User: An arginine stands out among the largely hydrophobic side chains of a site on my target, fructose-6-phosphate aldolase from Bacteroidia. How does this nanobody meet it?

Target: MYLLKVKGTSNLPDFVQLRDENMKLLAYFTPGNAEKSLVTYGFKRSKRKKLMKEIPSLDYGILTKIQTR

Starting nanobody: QVQLVESGGGVVQPGRSLRLSCAASGSIFFITDMGWYRQAPGKQRELVASIIVVGGITNYADSVKGRFTISRDNSKNTMYLQMNSLKPEDTAVYYCYAVVLLSPGFVPGDFDDYWGQGTQVTVSS

Co-folded model of the target and the binder:
């Protein structure tokens, strides 16, 4: 899986995209609401914990591979 | 609702070029992906090229690398596919594809996939 951080604008907050190995969009959420969003998308606790660990260190516009799948 | 309209298809000889366009319209909050798929008779629909809008991250099928270029106009919701050095095996219906965020709500189902009706590209001598 991949994370992609999107830089916000005046009308759009910063947010994060979660994508599969084929770049299909699986989820998107704000960093501040990430864990609640991941629960709603149906991600299990172990995957959520690993994803949550990586979010603070994301660089804008750079795909970051996460080995949870 | 979002509508995608393709244009630029046609019949050309091998070695020639075509440029496909895809215009997106409707209730659009944010387009996050655009791309092109194609389907030849008797084959499954396959990815040709895609772009993730953030960072301009492109992806190409191996069969079109170096010949096809995806691009988009940031000031318009329009995407292009430049197809150079066309071959008979490029003959297919080409479909525009987009992933659209519907609102800043950030909930399940708050984004959706949209497809165009397709445009025929035929490469024959």
């Amino acid at each position: 899986m991949y994370l992609l951080k999107v830089k916000g604008t005046s009308n759009l907050p910063d947010f994060v995209q979660l994508r599969d190995e084929n770049m299909k969009l699986l989820a998107y959420f704000t960093p501040g609401n990430a864990e609640k969003s991941l629960v709603t998308y149906g991600f299990k606790r172990s995957k959520r914990k690993k994803l949550m660990k990586e979010i603070p260190s994301l660089d804008y516009g750079i795909l970051t591979k996460i080995q949870t799948r | 609702q979002v509508q995608l309209v393709e244009s630029g298809g046609g019949v050309v000889q091998p070695g020639r070029s075509l440029r496909l366009s895809c215009a997106a319209s409707g209730s659009i909050f944010f387009i996050t992906d655009m791309g092109w798929y194609r389907q030849a008779p008797g084959k499954q629909r396959e990815l040709v090229a895609s772009i993730i809008v953030v960072g301009g991250i492109t992806n190409y099928a191996d069969s079109v690398k170096g010949r096809f270029t995806i691009s988009r106009d940031n000031s318009k919701n329009t995407m292009y596919l430049q197809m150079n050095s066309l071959k008979p095996e490029d003959t297919a219906v080409y479909y525009c594809y987009a992933v659209v965020l519907l609102s800043p709500g950030f909930v399940p189902g708050d984004f959706d996939d949209y497809w165009g009706q397709g445009t025929q590209v035929t490469v024959s001598s």

Advisor: Target Arg19 forms a salt bridge with binder Asp33, while the binder's three loops, CDR1 to CDR3, cover hydrophobic residues nearby. Numbering is sequential along each chain, not an antibody scheme. All structures and outcomes here are computed, not measured.

User: What if binder phenylalanine 30 goes to methionine and isoleucine 52 to threonine?

Advisor: Phe30 rests against target Leu12 and Phe15, and Ile52 against target Arg19 and Met23. The pair is predicted to be damaging, so the starting design remains the baseline. No reliable pose emerges, and this round cannot separate the changes.

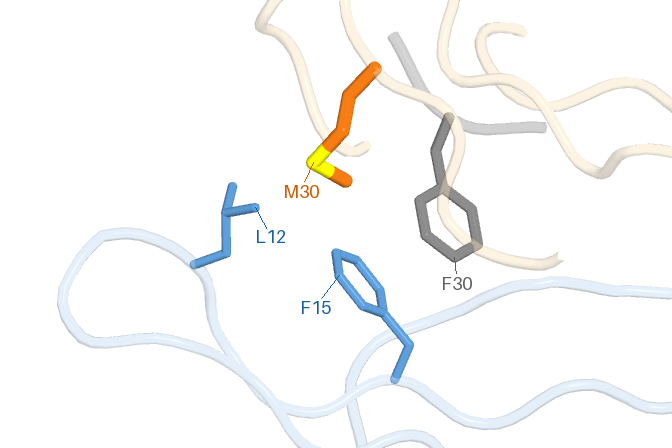
Phenylalanine 30 to methionine, with the old side chain gray, the new one orange, and target Leu12 and Phe15 blue. The close-ups each come from a single predicted structure, whose polar contacts are dashed; the text goes by what most predictions agree on, which may be fewer bonds.

User: What about aspartate 33 to proline?

Advisor: Asp33, in CDR1, pairs with target Arg19. Computed binding goes down. The variant's placement is uncertain, but losing the negative charge is a plausible cause.

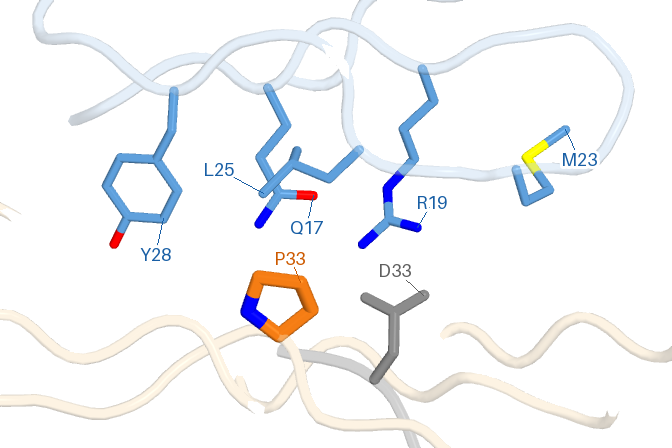
Aspartate 33 to proline, with target Gln17, Arg19 and Met23.

User: And aspartate 33 to isoleucine with valine 54 to isoleucine?

Advisor: Asp33 makes that salt bridge, and Val54 in CDR2 touches the target's strand residues Leu4 and Val6. This is expected to hurt. No dependable pose results, though both replacements for Asp33 remove the arginine's charged partner. Extra bulk at 54 may also matter.

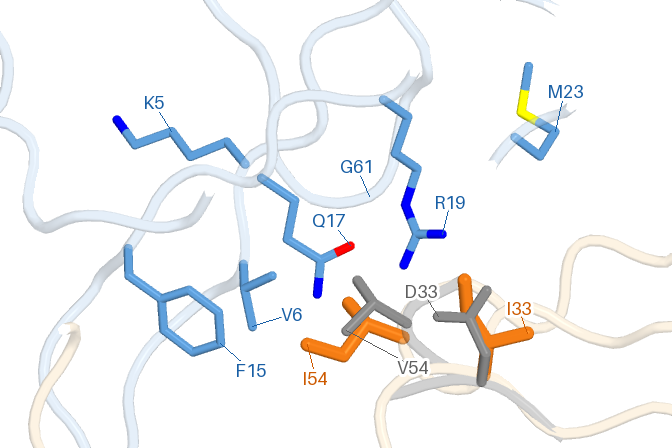
Aspartate 33 to isoleucine and valine 54 to isoleucine, overlaid on the earlier pose, with target Val6 and Arg19.

User: Phenylalanine 111 to tyrosine?

Advisor: Phe111, in CDR3, lies against target Leu25, Leu26 and Tyr28. The change is predicted to be tolerated, without displacing the baseline. Tyrosine touches target Leu25 and hydrogen-bonds to its backbone, perhaps offsetting the lost packing.

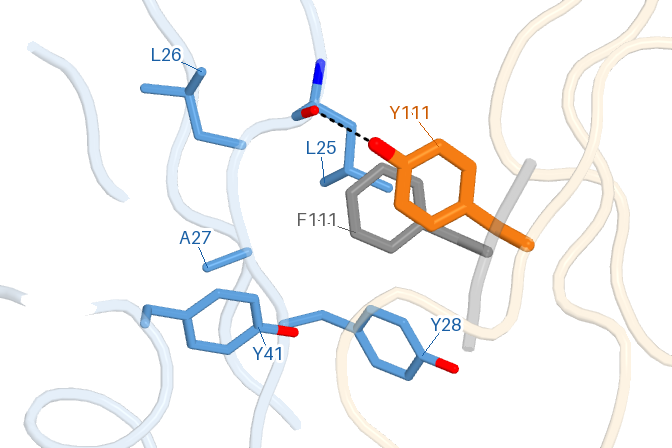
Phenylalanine 111 to tyrosine, with target Leu25, Leu26 and Tyr28.

User: How about phenylalanine 30 to leucine and isoleucine 52 to lysine?

Advisor: Phe30 covers target Leu12 and Phe15; Ile52 meets target Arg19 and Met23. The combination is expected to reduce affinity. Without a trustworthy pose, repulsion between lysine and arginine is only a possibility, as is a cost from losing the ring.

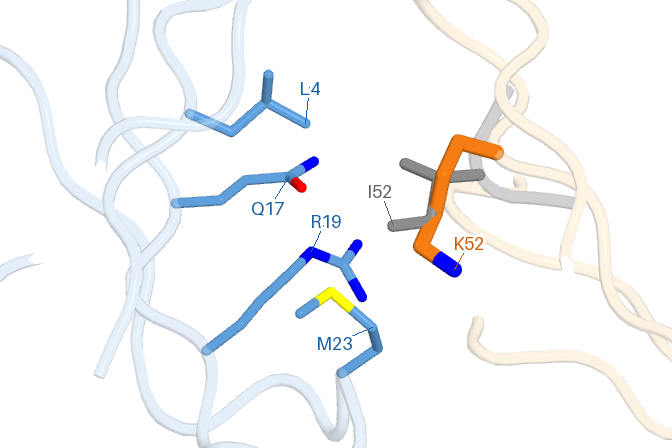
Isoleucine 52 to lysine, overlaid on the earlier pose, with target Arg19 and Met23.

User: Isoleucine 52 to tryptophan, plus phenylalanine 111 to leucine?

Advisor: Ile52 sits against target Arg19 and Met23, and Phe111 against target Leu25, Leu26 and Tyr28. Computed binding drops, and the new contacts are unresolved. Tryptophan may crowd the arginine, but either change could be responsible.

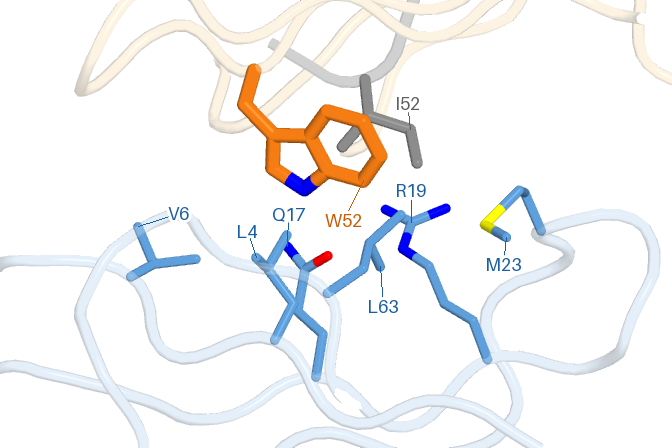
Isoleucine 52 to tryptophan, with target Gln17, Arg19 and Met23.

User: What of leucine 101 to methionine and phenylalanine 106 to leucine?

Advisor: Both CDR3 residues touch target Phe15 and Tyr28, and Phe106 also reaches target Pro13, Phe29 and Thr30. Computed binding is about level, so the baseline stays. Met101 keeps the same partners, while Leu106 meets target Leu12, Pro13, Phe15 and Tyr28. This patch seems to accept different hydrophobic shapes.

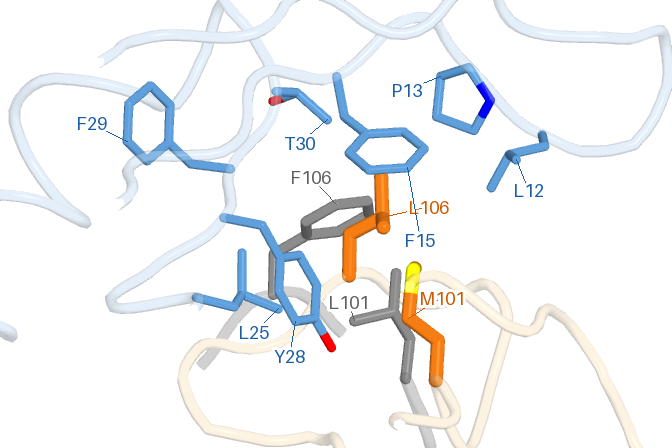
Leucine 101 to methionine and phenylalanine 106 to leucine, with target Pro13, Phe15 and Tyr28.

User: Threonine 32 to aspartate with phenylalanine 106 to tyrosine?

Advisor: Thr32 hydrogen-bonds to target Gln17 and Arg19, and Phe106 occupies the patch just described. Together the changes are predicted to be damaging. The pose is unsettled; disturbed hydrogen bonds or a buried hydroxyl could explain the loss.

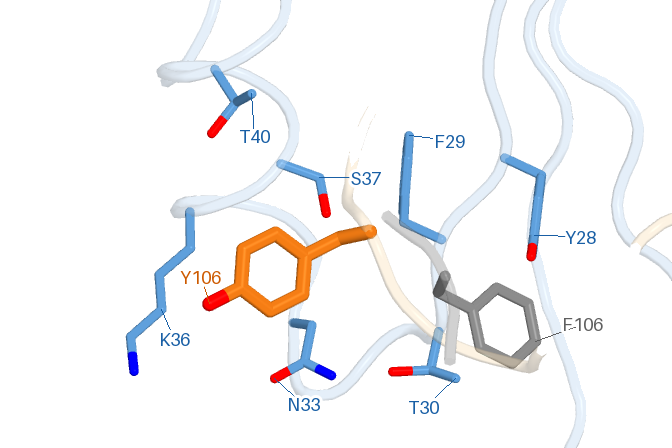
Phenylalanine 106 to tyrosine, with target Tyr28, Phe29 and Thr30.

User: What does isoleucine 52 to threonine do alone?

Advisor: Ile52 leans on target Arg19 and Met23. Threonine is predicted to be tolerated, though it is not carried forward. It makes no consistent contact, so that packing looks dispensable. The first round's loss therefore probably comes from Met30 or the combination.

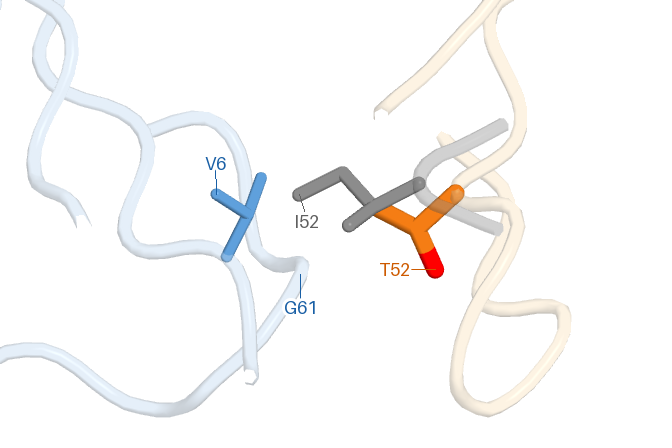
Isoleucine 52 to threonine, the old binder overlaid on the new pose, with target Val6 and Gly61.

User: And isoleucine 52 to glutamine with isoleucine 57 to leucine?

Advisor: Ile52 contacts target Arg19 and Met23, while Ile57, also in CDR2, contacts target Leu4 and Leu63. This pair is expected to hurt. With no reliable structure, contacts cannot say why.

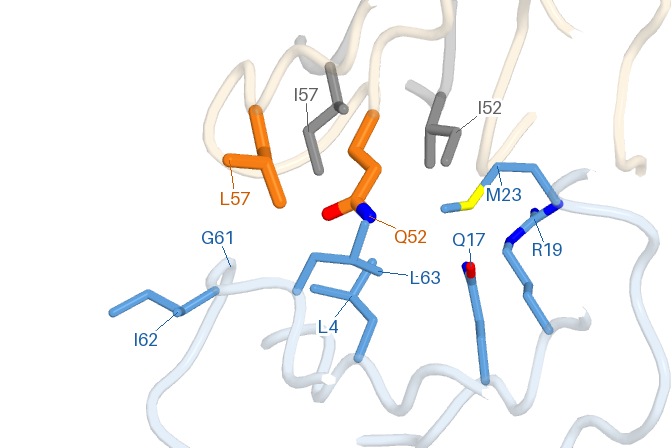
Isoleucine 52 to glutamine and isoleucine 57 to leucine, with target Leu4, Arg19 and Leu63.

User: Aspartate 110 to isoleucine and phenylalanine 111 to histidine?

Advisor: The backbone of Asp110 hydrogen-bonds to target Tyr28, and Phe111 covers target Leu25, Leu26 and Tyr28. Computed binding goes up, and both changes enter the baseline. Neither new residue holds a steady contact here, so the contacts leave the gain unexplained.

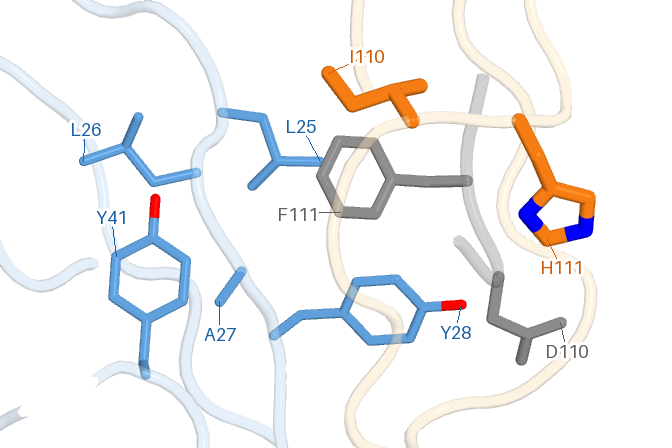
Aspartate 110 to isoleucine and phenylalanine 111 to histidine, with target Leu25, Leu26 and Tyr28.

User: From there, threonine 32 to asparagine and isoleucine 52 to threonine?

Advisor: Thr32 hydrogen-bonds to target Gln17 and Arg19, and Ile52 now touches just the arginine. Computed binding falls sharply, leaving no credible pose. Since Thr52 is tolerated in the starting design, suspicion falls on position 32, where threonine's geometry may matter, although the baseline differs.

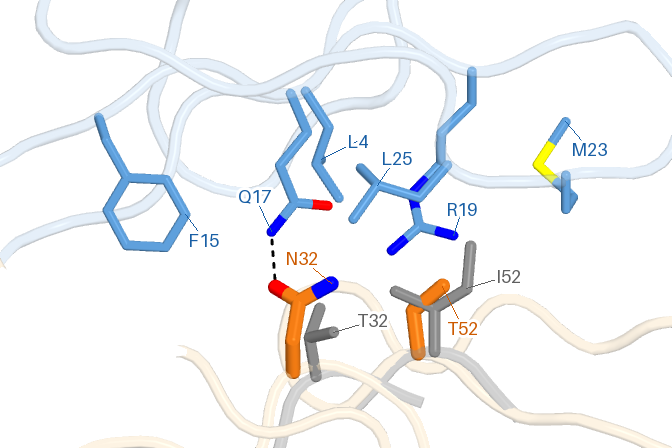
Threonine 32 to asparagine and isoleucine 52 to threonine, with target Gln17 and Arg19.

User: Proline 104 to leucine?

Advisor: Pro104, in CDR3, touches target Pro13. The change is predicted to be advantageous and is kept. Leucine spreads across target Leu12, Pro13, Phe15 and Tyr28, while binder Val107 gains contact with target Asn33, Lys36 and Ser37. Leucine probably fills the hydrophobic patch more fully, and removing proline's constraint may let the loop resettle.

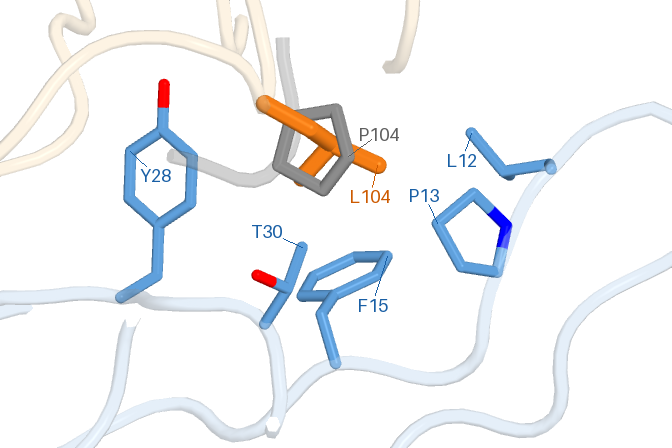
Proline 104 to leucine, with target Leu12, Pro13, Phe15 and Tyr28.

User: What about leucine 101 to isoleucine and phenylalanine 106 to tryptophan?

Advisor: Leu101 lies on target Phe15 and Tyr28; Phe106 now has no regular partner. These changes are expected to reduce affinity. Ile101 keeps its contacts and Trp106 reaches target Phe29, Asn33 and Ser37, but Leu104 loses target Tyr28, and Val107 loses target Asn33 and Lys36. The large ring may displace its neighbours.

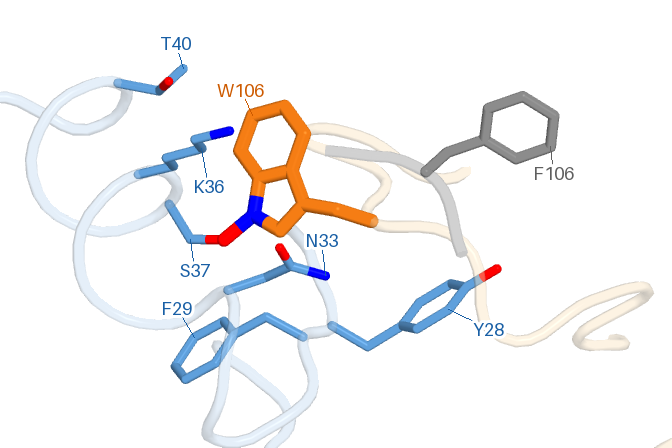
Phenylalanine 106 to tryptophan, with target Phe29, Asn33 and Ser37.

User: Serine 103 to tyrosine with valine 107 to isoleucine?

Advisor: Ser103 hydrogen-bonds through its backbone to target Tyr28, and Val107 meets target Asn33, Lys36 and Ser37. The predicted effect is damaging. Tyr103 only grazes target Leu12, and Ile107 has no lasting contact. CDR2 gains contacts, but binder Phe30, Leu104 and Gly109 lose theirs with target Phe15, Pro13 and Tyr28, respectively. Added bulk may shift the binder.

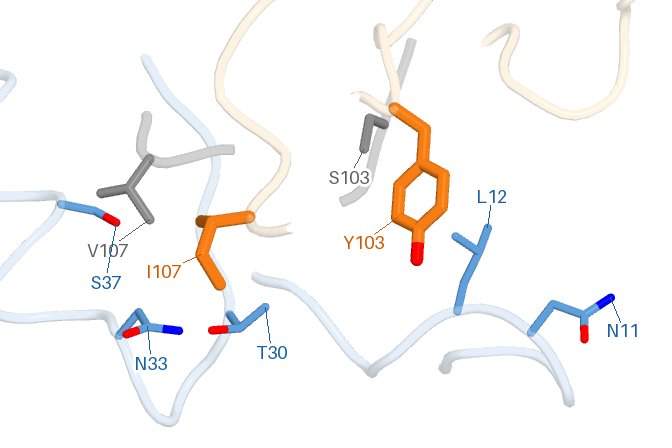
Serine 103 to tyrosine and valine 107 to isoleucine, the old binder overlaid on the new pose, with target Leu12 and Asn33.

User: Valine 99 to threonine and serine 103 to asparagine?

Advisor: Val99 brushes target Leu25, and Ser103 has its backbone bond to target Tyr28. The pair is expected to enhance affinity and joins the baseline. Thr99 still only brushes the leucine, while Asn103 keeps the backbone bond and adds a side-chain hydrogen bond to the tyrosine. That may outweigh contacts lost by binder Val107, Pro108 and Gly109, though neither change is tested alone.

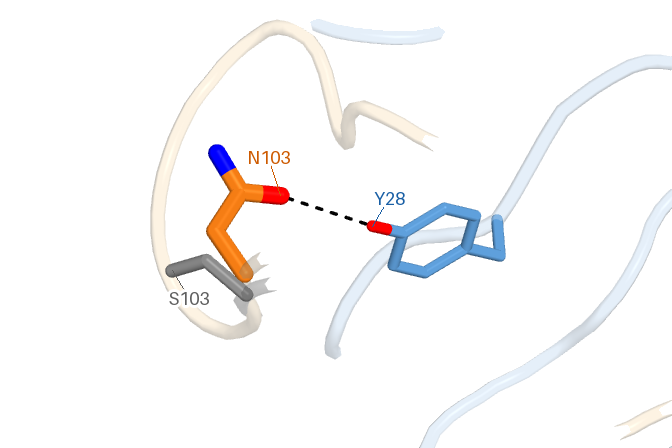
Serine 103 to asparagine, with target Tyr28.

User: Valine 107 to phenylalanine?

Advisor: Val107 now touches target Asn33 and Lys36. Computed binding hardly moves, and valine stays. The ring keeps those contacts and adds target Ser37, suggesting that more packing at this helix edge offers little.

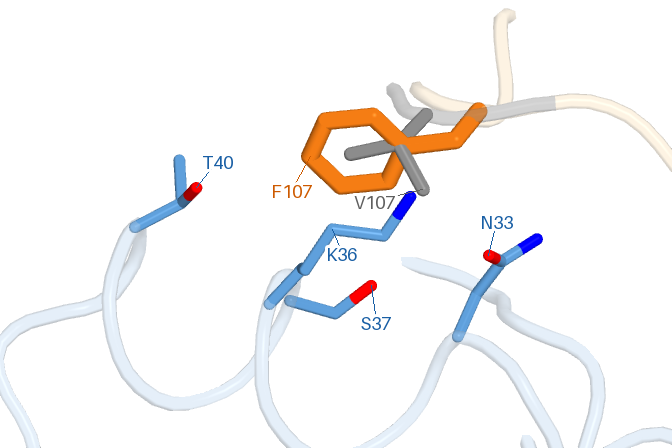
Valine 107 to phenylalanine, with target Asn33, Lys36 and Ser37.

User: Threonine 58 to leucine and phenylalanine 106 to leucine?

Advisor: Thr58 skims target Met23, and Phe106 skims target Asn33. This is expected to hurt, so neither is kept. Leu58 makes no stable contact, and Leu106 stays marginal. Binder Ile57 gains target Leu4, but binder Asn59 loses target Met23, hinting at an unfavorable shift in CDR2.

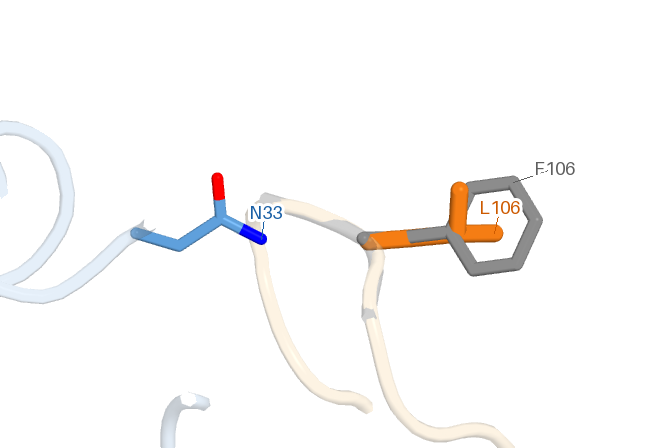
Phenylalanine 106 to leucine, with target Asn33.

User: Which design comes out best overall?

Advisor: The one carrying Thr99, Asn103, Leu104, Ile110 and His111, all in CDR3. Its predicted binding is far better than the starting design's, with moderate confidence in the modelled interface.

Final nanobody: QVQLVESGGGVVQPGRSLRLSCAASGSIFFITDMGWYRQAPGKQRELVASIIVVGGITNYADSVKGRFTISRDNSKNTMYLQMNSLKPEDTAVYYCYATVLLNLGFVPGIHDDYWGQGTQVTVSS

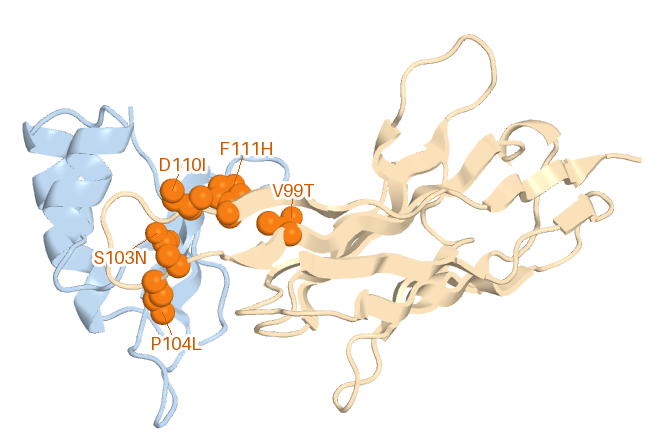
The final complex, target pale blue and binder pale orange, with side chains that differ from the start as orange spheres.

User: What does this target want from a binder?

Advisor: The predictions favor a polar anchor with hydrophobic packing around it. Binder Thr32 and Asp33 supply a hydroxyl and a negative charge to the target's Gln17 and Arg19 pair. Binder Phe29 and Phe30 lay rings on target Leu12, while aliphatic Val54 and Ile57 cover the target's Leu4, Val6 and Leu63.

In CDR3, they favor hydrophobic side chains at 101 and 104 over target Phe15 and Tyr28, with Leu104 the only gain traced to a single change. Compact, polar Asn103 suits target Tyr28, though its support comes jointly with Thr99. Ile110 and His111 are likewise favored as a pair; in the final model, the former's backbone bonds to target Tyr28 and the latter rests on target Leu25.

The predictions argue against replacing binder Phe30, Thr32 or Asp33, or introducing tryptophan at 52 or 106 or tyrosine at 103, although most of those warnings rest on paired changes.